Substitutions in a minibinder against a DUF3783 domain-containing protein

The target was a DUF3783 domain-containing protein from Clostridia.

Target sequence: MEVNMSFDRLDIKDNTTKEGRACIIICNLGGKELKTVKNCASILGIRDQIVLYSKNGDSIIKDILENNINSECEEGRREKAIIFNALSQAKINLLIENLRRLRMNNVLKAVVTDTSINWSINEVISNLVAERTAINNGNFTDQHEK

Starting binder sequence: DDEIIKLFIKAFGSKGEPSPEAAAEAIVALNRLAMEDEEKAIKVTEKLIEKFKDNEEMRKKLESALEFLKSQ

Folding the sequences together gives this model.
């Protein structure tokens, strides 16, 4: 997980090409933000892009990757997220850096792992939010380190 | 406009791997234009496709980006 937001960083293999569907899952982005992510990803060679919204929150990652998407969730998470599957770390890092420079700071990022592939979008986002909260709490101690 | 085209040529015009910073500068500039003026971004992307007509990989990537810009 780039930006230290992956919730299964331990299972991520380096730049080894991963088997599977090389794609990004874009959650809860619309309008110009969505177009920006799509354009950045396309120029970087990431053409397989899945766009989901809160109604898809009960969809399991494995099922999404097989084009079996649930659209009946009424209480789906609404946080903006991008989930990377089967992409090299170099491509992931380039996309994340481009989005940072475009001031798209409020987007959670995760890599699909052997663990998270069995999770719903809601579960992925909830874990990312919890990770962000833990990182922010760590920042409270910075002024005591020196 | 011409600044963005120059950035793409600088980043992707040689035969090696582009530097991550040069690639980011070019891509960010085009996307910033698209956020401000989508129609102009489309025209610049079309110009880029012509400039990179002999680089099939880059041309295909730019054609995909053009498709997304025109969707909606």
């Amino acid at each position: 997980m780039e930006v230290n937001m992956s919730f299964d960083r331990l299972d991520i293999k380096d730049n080894t090409t991963k088997e599977g569907r090389a794609c990004i899952i874009i959650c809860n982005l619309g309008g110009k933000e969505l177009k920006t992510v799509k354009n950045c990803a396309s120029i970087l060679g990431i053409r397989d892009q899945i766009v989901l919204y809160s109604k898809n929150g009960d969809s399991i990652i494995k099922d999404i990757l097989e084009n079996n998407i649930n659209s009946e969730c009424e209480e789906g998470r609404r946080e903006k997220a991008i989930i990377f599957n089967a992409l090299s770390q170099a491509k992931i890092n380039l996309l994340i850096e481009n989005l940072r420079r475009l001031r798209m700071n409020n987007v959670l990022k995760a890599v699909v792992t052997d663990t998270s592939i069995n999770w719903s979008i809601n579960e992925v986002i909830s874990n990312l939010v919890a990770e962000r909260t833990a990182i922010n709490n760590g920042n409270f101690t910075d002024q005591h380190e020196k | 406009d011409d600044e963005i085209i120059k950035l793409f040529i600088k980043a992707f015009g040689s035969k090696g791997e582009p530097s991550p910073e040069a690639a980011a500068e070019a891509i960010v500039a085009l996307n910033r234009l698209a956020m401000e003026d989508e129609e102009k971004a489309i025209k610049v992307t079309e110009k880029l496709i012509e400039k990179f007509k002999d680089n099939e990989e880059m041309r295909k990537k730019l054609e995909s980006a053009l498709e997304f810009l025109k969707s909606q």

All structures and binding outcomes here were computed rather than measured, and would need to be confirmed by experiment.

Step 1. Following V28P and K61Q in the binder, predicted binding to the target was reduced. V28, in helix 2, had rested against target N98, R101 and L102. K61, in helix 4, had touched target I43 and G45 and hydrogen-bonded through its backbone to target S42. The variant could not be placed reliably. Proline may have distorted helix 2, but the substitutions were not tested apart. The starting design remained the parent sequence.

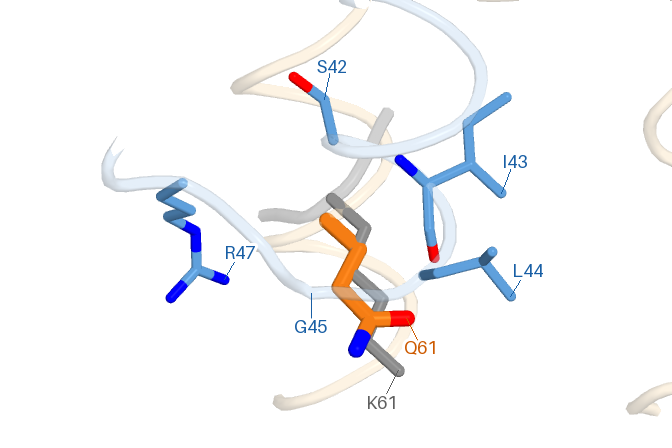
Binder K61Q near target S42, I43, L44, G45 and R47, with the old side chain gray, the new one orange and target residues blue. Throughout, dashed lines are the polar contacts of just the one model drawn; the description keeps to bonds found in a majority of the models.

Step 2. The binder bearing A24R was predicted to engage the target less tightly than the parent sequence did, and was set aside. A24, in helix 2, had lain against target R101. No dependable pose emerged for the variant, though a long, positive side chain beside a target arginine plausibly brought repulsion or crowding.

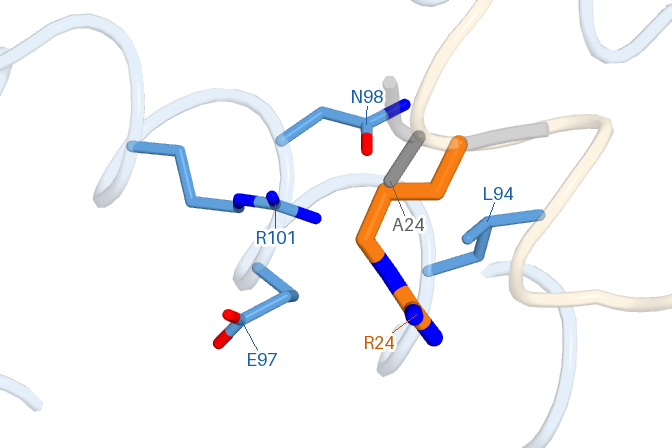
Binder A24R beside target L94, E97, N98 and R101.

Step 3. Judging by the prediction, I27K probably left the binder holding the target far less tightly. I27, in helix 2, had nestled among target C40, I43, L44 and N98, a largely nonpolar patch. The variant's placement was uncertain, but burying a charged amine there would be expected to cost much of its hydration. I27 was kept.

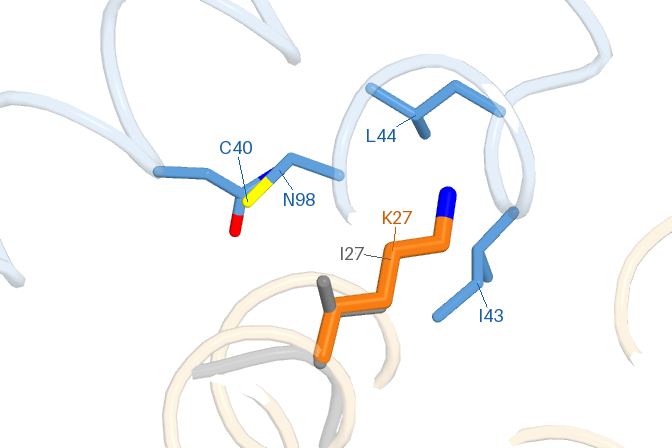
Binder I27K, overlaid on the earlier pose, with target C40, I43, L44 and N98.

Step 4. Introduced into the parent sequence, I27S produced a loss in computed binding and was dropped. The complex was again poorly defined. Serine was presumably too short and polar to replace isoleucine against target C40, I43 and L44, although it cost less than the charged lysine had.

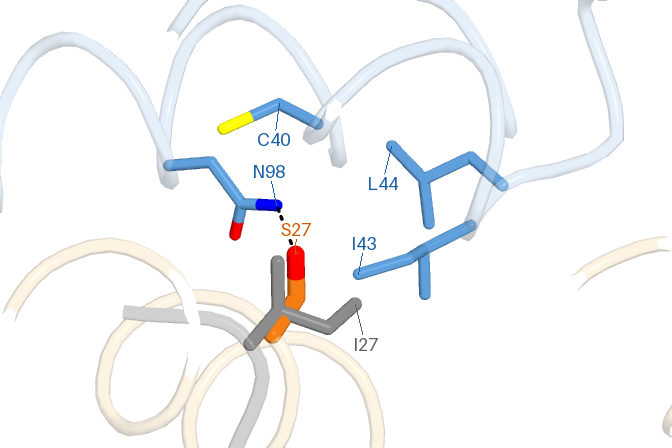
Binder I27S facing target C40, I43, L44 and N98.

Step 5. Our model estimated that A24F greatly diminished binding, so alanine stayed. There was no trustworthy pose to inspect. Since phenylalanine is uncharged, the result suggested a limit on size or shape where the alanine methyl had met target R101.

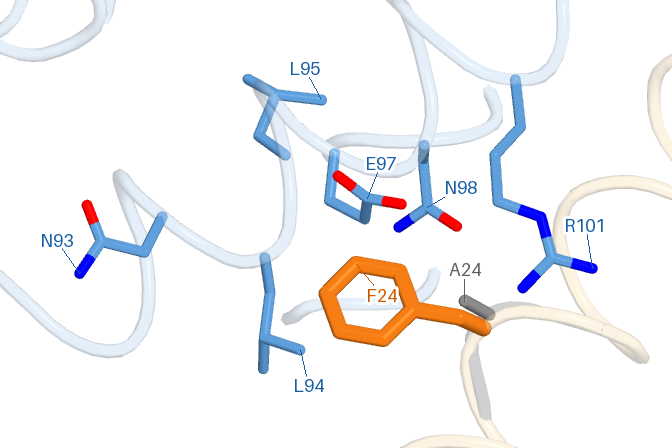
Binder A24F, overlaid on the earlier pose, near target L94, E97, N98 and R101.

Step 6. Following A65R, predicted binding was sharply reduced, and the parent sequence stood. A65, in helix 4, had sat against target I43, with its backbone hydrogen-bonded to target S42. So close an approach probably left little room for arginine, though the variant's arrangement remained unresolved.

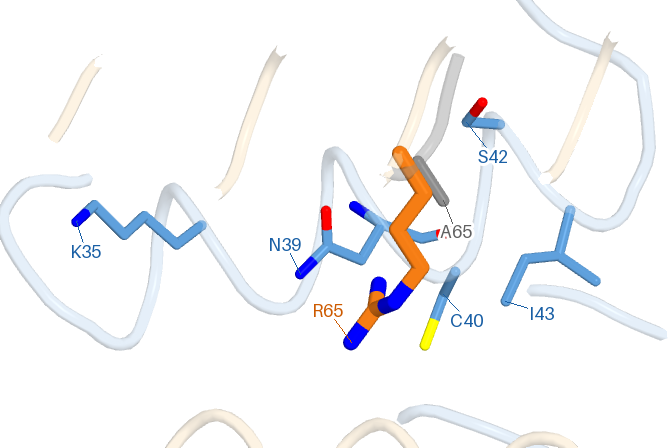
Binder A65R, overlaid on the earlier pose, near target N39, C40, S42 and I43.

Step 7. The binder bearing A65L and F68Y was predicted to engage the target far less tightly than the parent sequence did. A65 had met target I43, while F68, a turn further along helix 4, had leaned on target K38, S42 and Q49. Crowding at position 65 would agree with step 6, but without a reliable structure or separate tests, the tyrosine could not be cleared. Neither substitution was kept.

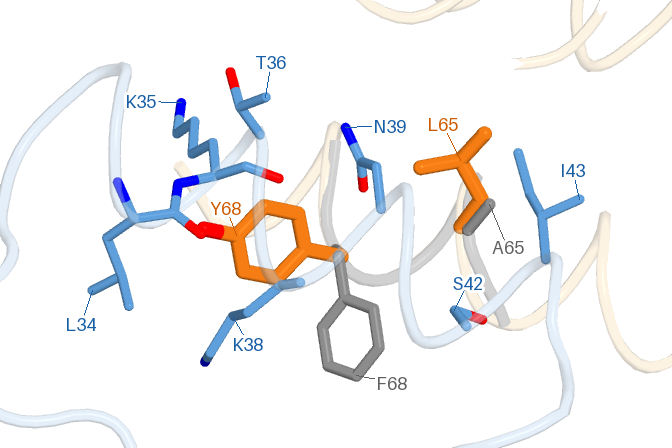
Binder A65L and F68Y, overlaid on the earlier pose, near target K35, K38, N39, S42 and I43.

Step 8. As modelled, A24Q with N31Y probably left the binder much more weakly bound, and both were discarded. In helix 2, A24 had contacted target R101, and N31 had fitted against target N39 and L102. Both replacements added bulk and may have held the helix away, but no credible pose was available to show this.

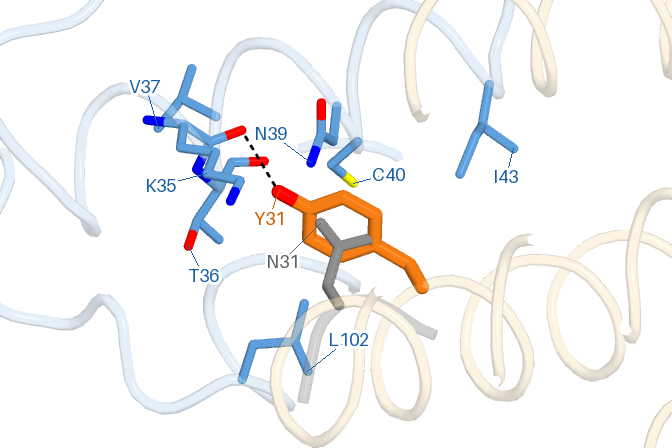
Binder N31Y near target T36, N39, C40, I43 and L102.

Step 9. Introduced into the parent sequence, F68N produced a large gain in predicted binding. The ring had lain against target K38, S42 and Q49, all polar residues. Asparagine still touched target K38, and hydrogen-bonded to its backbone and to target S42, so a small amide apparently suited this surface better. Binder S64 gained contact with target R47, while the backbones of binder K61 and A65 lost their hydrogen bonds to target S42. This variant became the parent sequence.

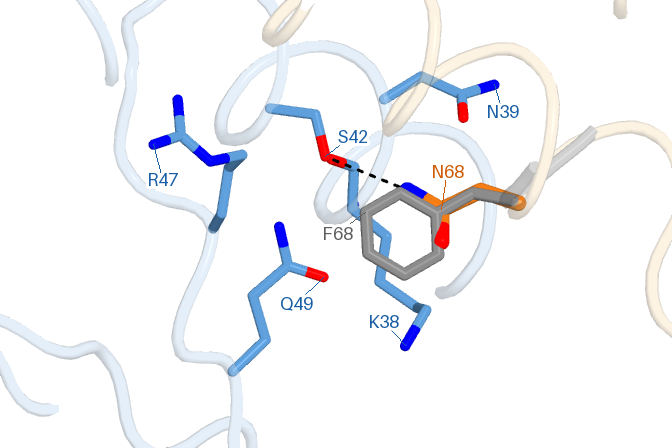
Binder F68N with target K38, N39, S42, R47 and Q49.

Step 10. Our model estimated that V28A with N68F greatly diminished binding. The restored ring touched target K38 and N39 but lacked the amide's hydrogen bonds. A28 retained target R101 and made a backbone hydrogen bond to target N98, yet no longer reached target L102. Among other shifts, binder F8 lost target I43 and binder I27 lost target C40. Step 9 made N68F a likely contributor, leaving the share of V28A unknown. Neither was carried forward.

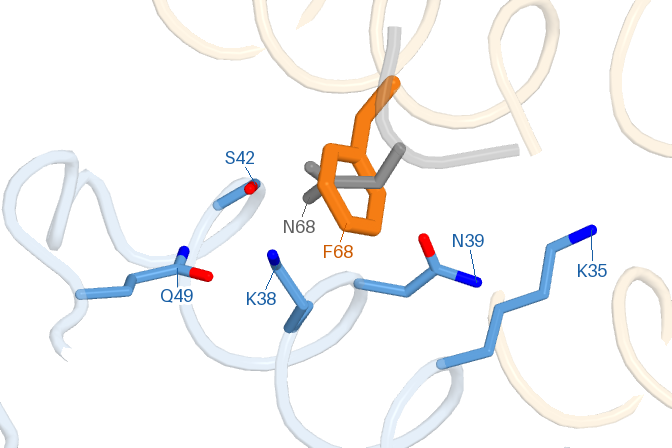
Binder N68F with target K35, K38, N39, S42 and Q49.

Step 11. Following F12V and M35L, computed binding was greatly reduced, and both were rejected. F12, in helix 1, had only grazed target I43, and valine made no lasting contact. In helix 2, L35 kept the backbone hydrogen bond to target K32 but leaned on that residue in place of target T36. These modest changes did not explain so large a loss.

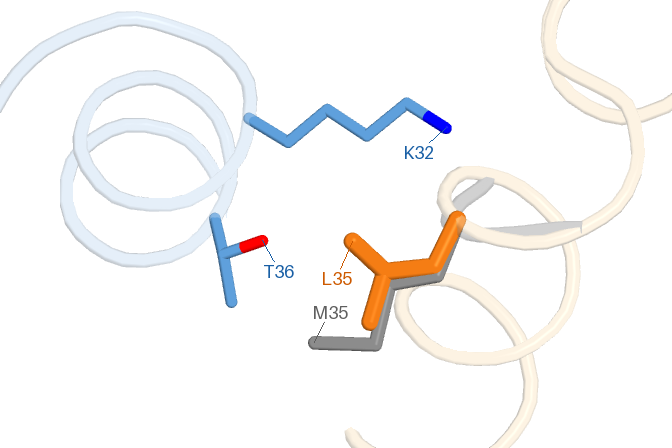
Binder M35L near target K32 and T36, with the old binder overlaid on the new pose.

Step 12. The binder bearing A24E and R32K was predicted to engage the target less tightly than the parent sequence did. E24 formed a salt bridge with target R101 but also approached the like charge of target E97. K32, also in binder helix 2, touched target L102 and lacked the hydrogen bond that R32 had made to the backbone of target R101. Either the repulsion or the missing bond could have outweighed the salt bridge. The pair was dropped.

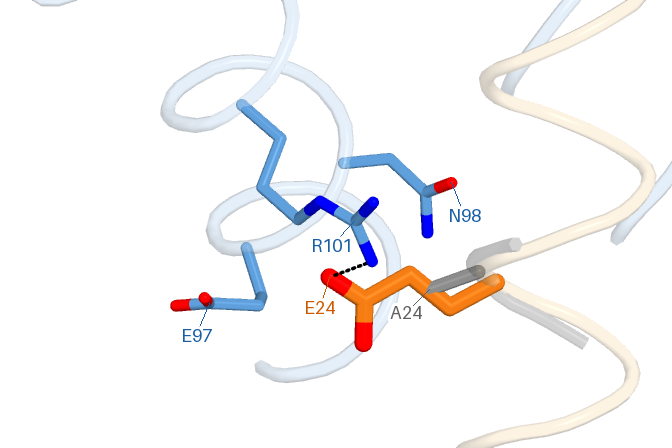
Binder A24E beside target E97, N98 and R101.

Step 13. By the computed estimate, I27V with E38A probably left the binder attached far less tightly. V27 kept target C40, I43 and N98 but fell short of target L44. In helix 3, E38A removed a salt bridge with target K35 and put no stable contact in its place. Either loss could have mattered, and the parent sequence was retained.

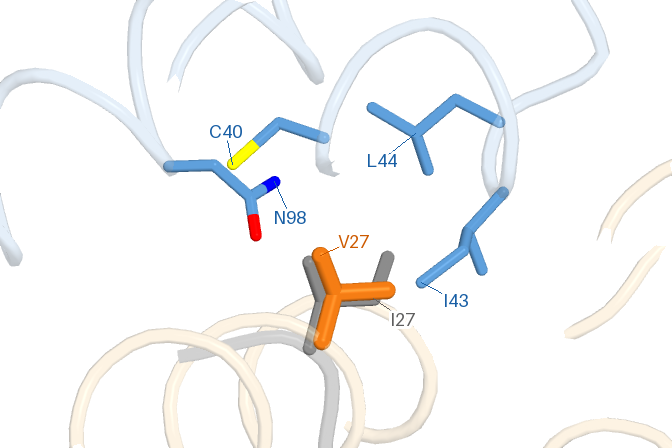
Binder I27V among target C40, I43, L44 and N98.

Step 14. Introduced alone into the parent sequence, I27V produced a loss in predicted binding and was not kept. Valine touched target C40 and I43 but missed L44 and N98, suggesting that the extra carbon of isoleucine helped fill the patch. The loss was smaller than in step 13, which implied that the salt bridge from binder E38 also contributed.

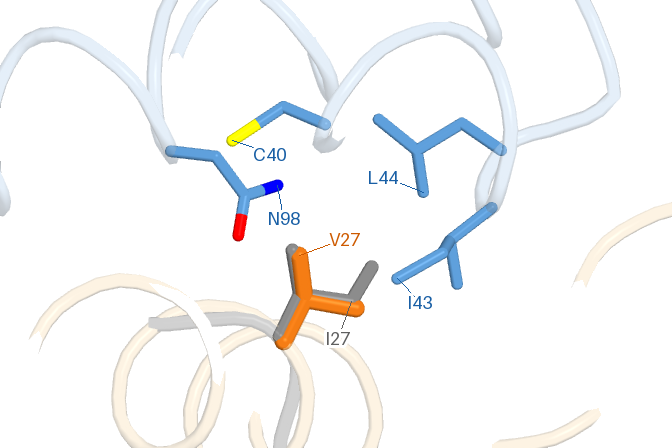
Binder I27V as a single substitution, with target C40, I43, L44 and N98.

Step 15. Our model estimated that A23M with A24I boosted binding. A23 had made no persistent contact, and M23 just brushed target L94. I24 kept target R101 and extended to target L94 and E97, while the backbone of binder V28 gained a hydrogen bond to target N98. A compact, branched side chain seemed to fit where arginine and phenylalanine had fared poorly, although its effect was not separated from that of M23. Both entered the parent sequence.

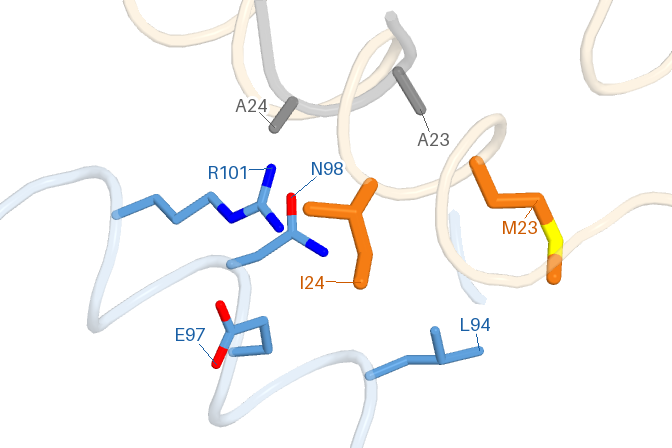
Binder A23M and A24I with target L94, E97, N98 and R101.

Step 16. Following P20S and K61N, predicted binding was enhanced. In helix 2, serine only skimmed target L94, as proline had. K61 had lain against target I43 and G45, whereas N61 touched target S42 and I43 and hydrogen-bonded to target R47 and the backbone of target I43. Binder K60 also reached target R47, while the backbone bond from binder V28 to target N98 disappeared. The contacts pointed toward the new amide, but no variant isolated it. Both substitutions were carried forward.

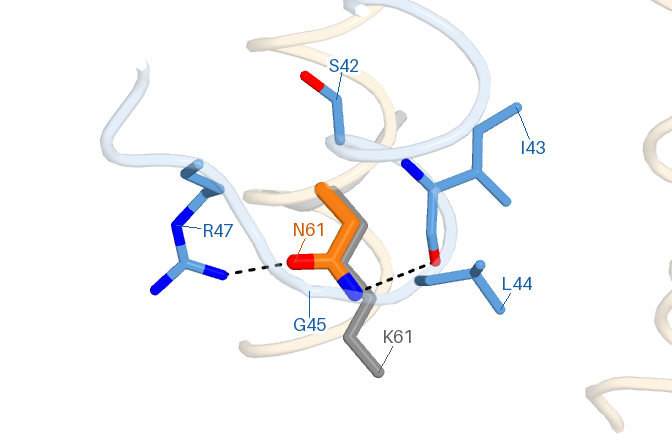
Binder K61N with target S42, I43, L44, G45 and R47.

Step 17. The binder bearing L69F was predicted to engage the target about as tightly as the parent sequence did. L69, in helix 4, had made a backbone hydrogen bond to target K35. F69 instead rested on target N39, to which binder N68 gained a hydrogen bond. The exchange appeared roughly even, and leucine stayed.

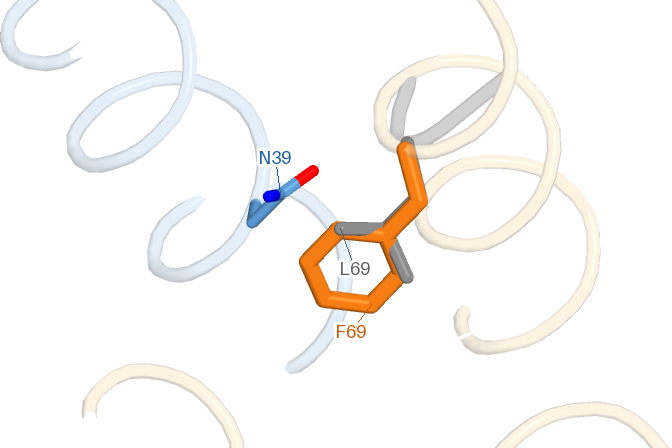
Binder L69F beside target N39, with the old binder overlaid on the new pose.

Step 18. According to the prediction, S20A with I24T probably left the binder bound about as tightly as before. A20, like serine, scarcely met target L94. T24 gave up target L94 and E97, kept target N98 and R101, and added a hydrogen bond to N98 that may have offset the lost packing. The parent sequence was unchanged.

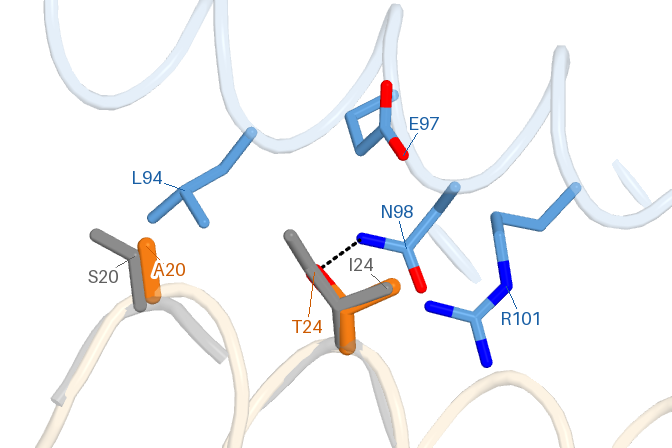
Binder S20A and I24T with target L94, E97, N98 and R101.

The best design overall came from step 16. It carried P20S, A23M, A24I, K61N and F68N, had a confidently modelled interface, and was predicted to bind far better than the starting design.

Final binder sequence: DDEIIKLFIKAFGSKGEPSSEAMIEAIVALNRLAMEDEEKAIKVTEKLIEKFKDNEEMRKNLESALENLKSQ

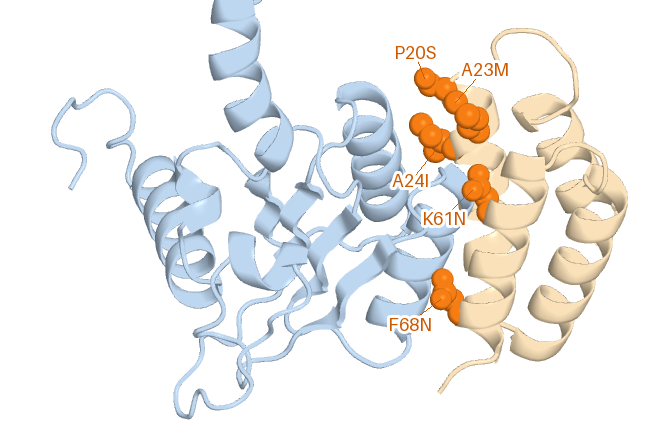
The whole final complex, with the target pale blue, the binder pale orange and side chains that differ from the start as orange spheres.

The predictions favored an interface carried mainly by binder helices 2 and 4. Helix 2 supplied nonpolar packing, with I27 against target C40, I43, L44 and N98, V28 against target R101 and L102, and M23 against target L94. Isoleucine outperformed valine, serine and lysine at position 27. Position 24 suited a compact, uncharged, branched residue, with designs bearing isoleucine or threonine faring similarly.

On helix 4, the predictions favored short amides able to hydrogen-bond to target backbone and polar side chains, clearly at N68 and less certainly at N61, with a small A65 between them. They also supported keeping binder E38 paired with target K35. Binder F12, V28, N31, R32 and M35 were changed only in paired substitutions that lowered predicted binding, so keeping them was prudent, although their separate importance remained unknown.

The predictions disfavored arginine or phenylalanine at binder position 24, a shortened or charged side chain at 27, a large one at 65 and phenylalanine at 68. More tentatively, they argued against proline at 28 and an acidic side chain beside target E97.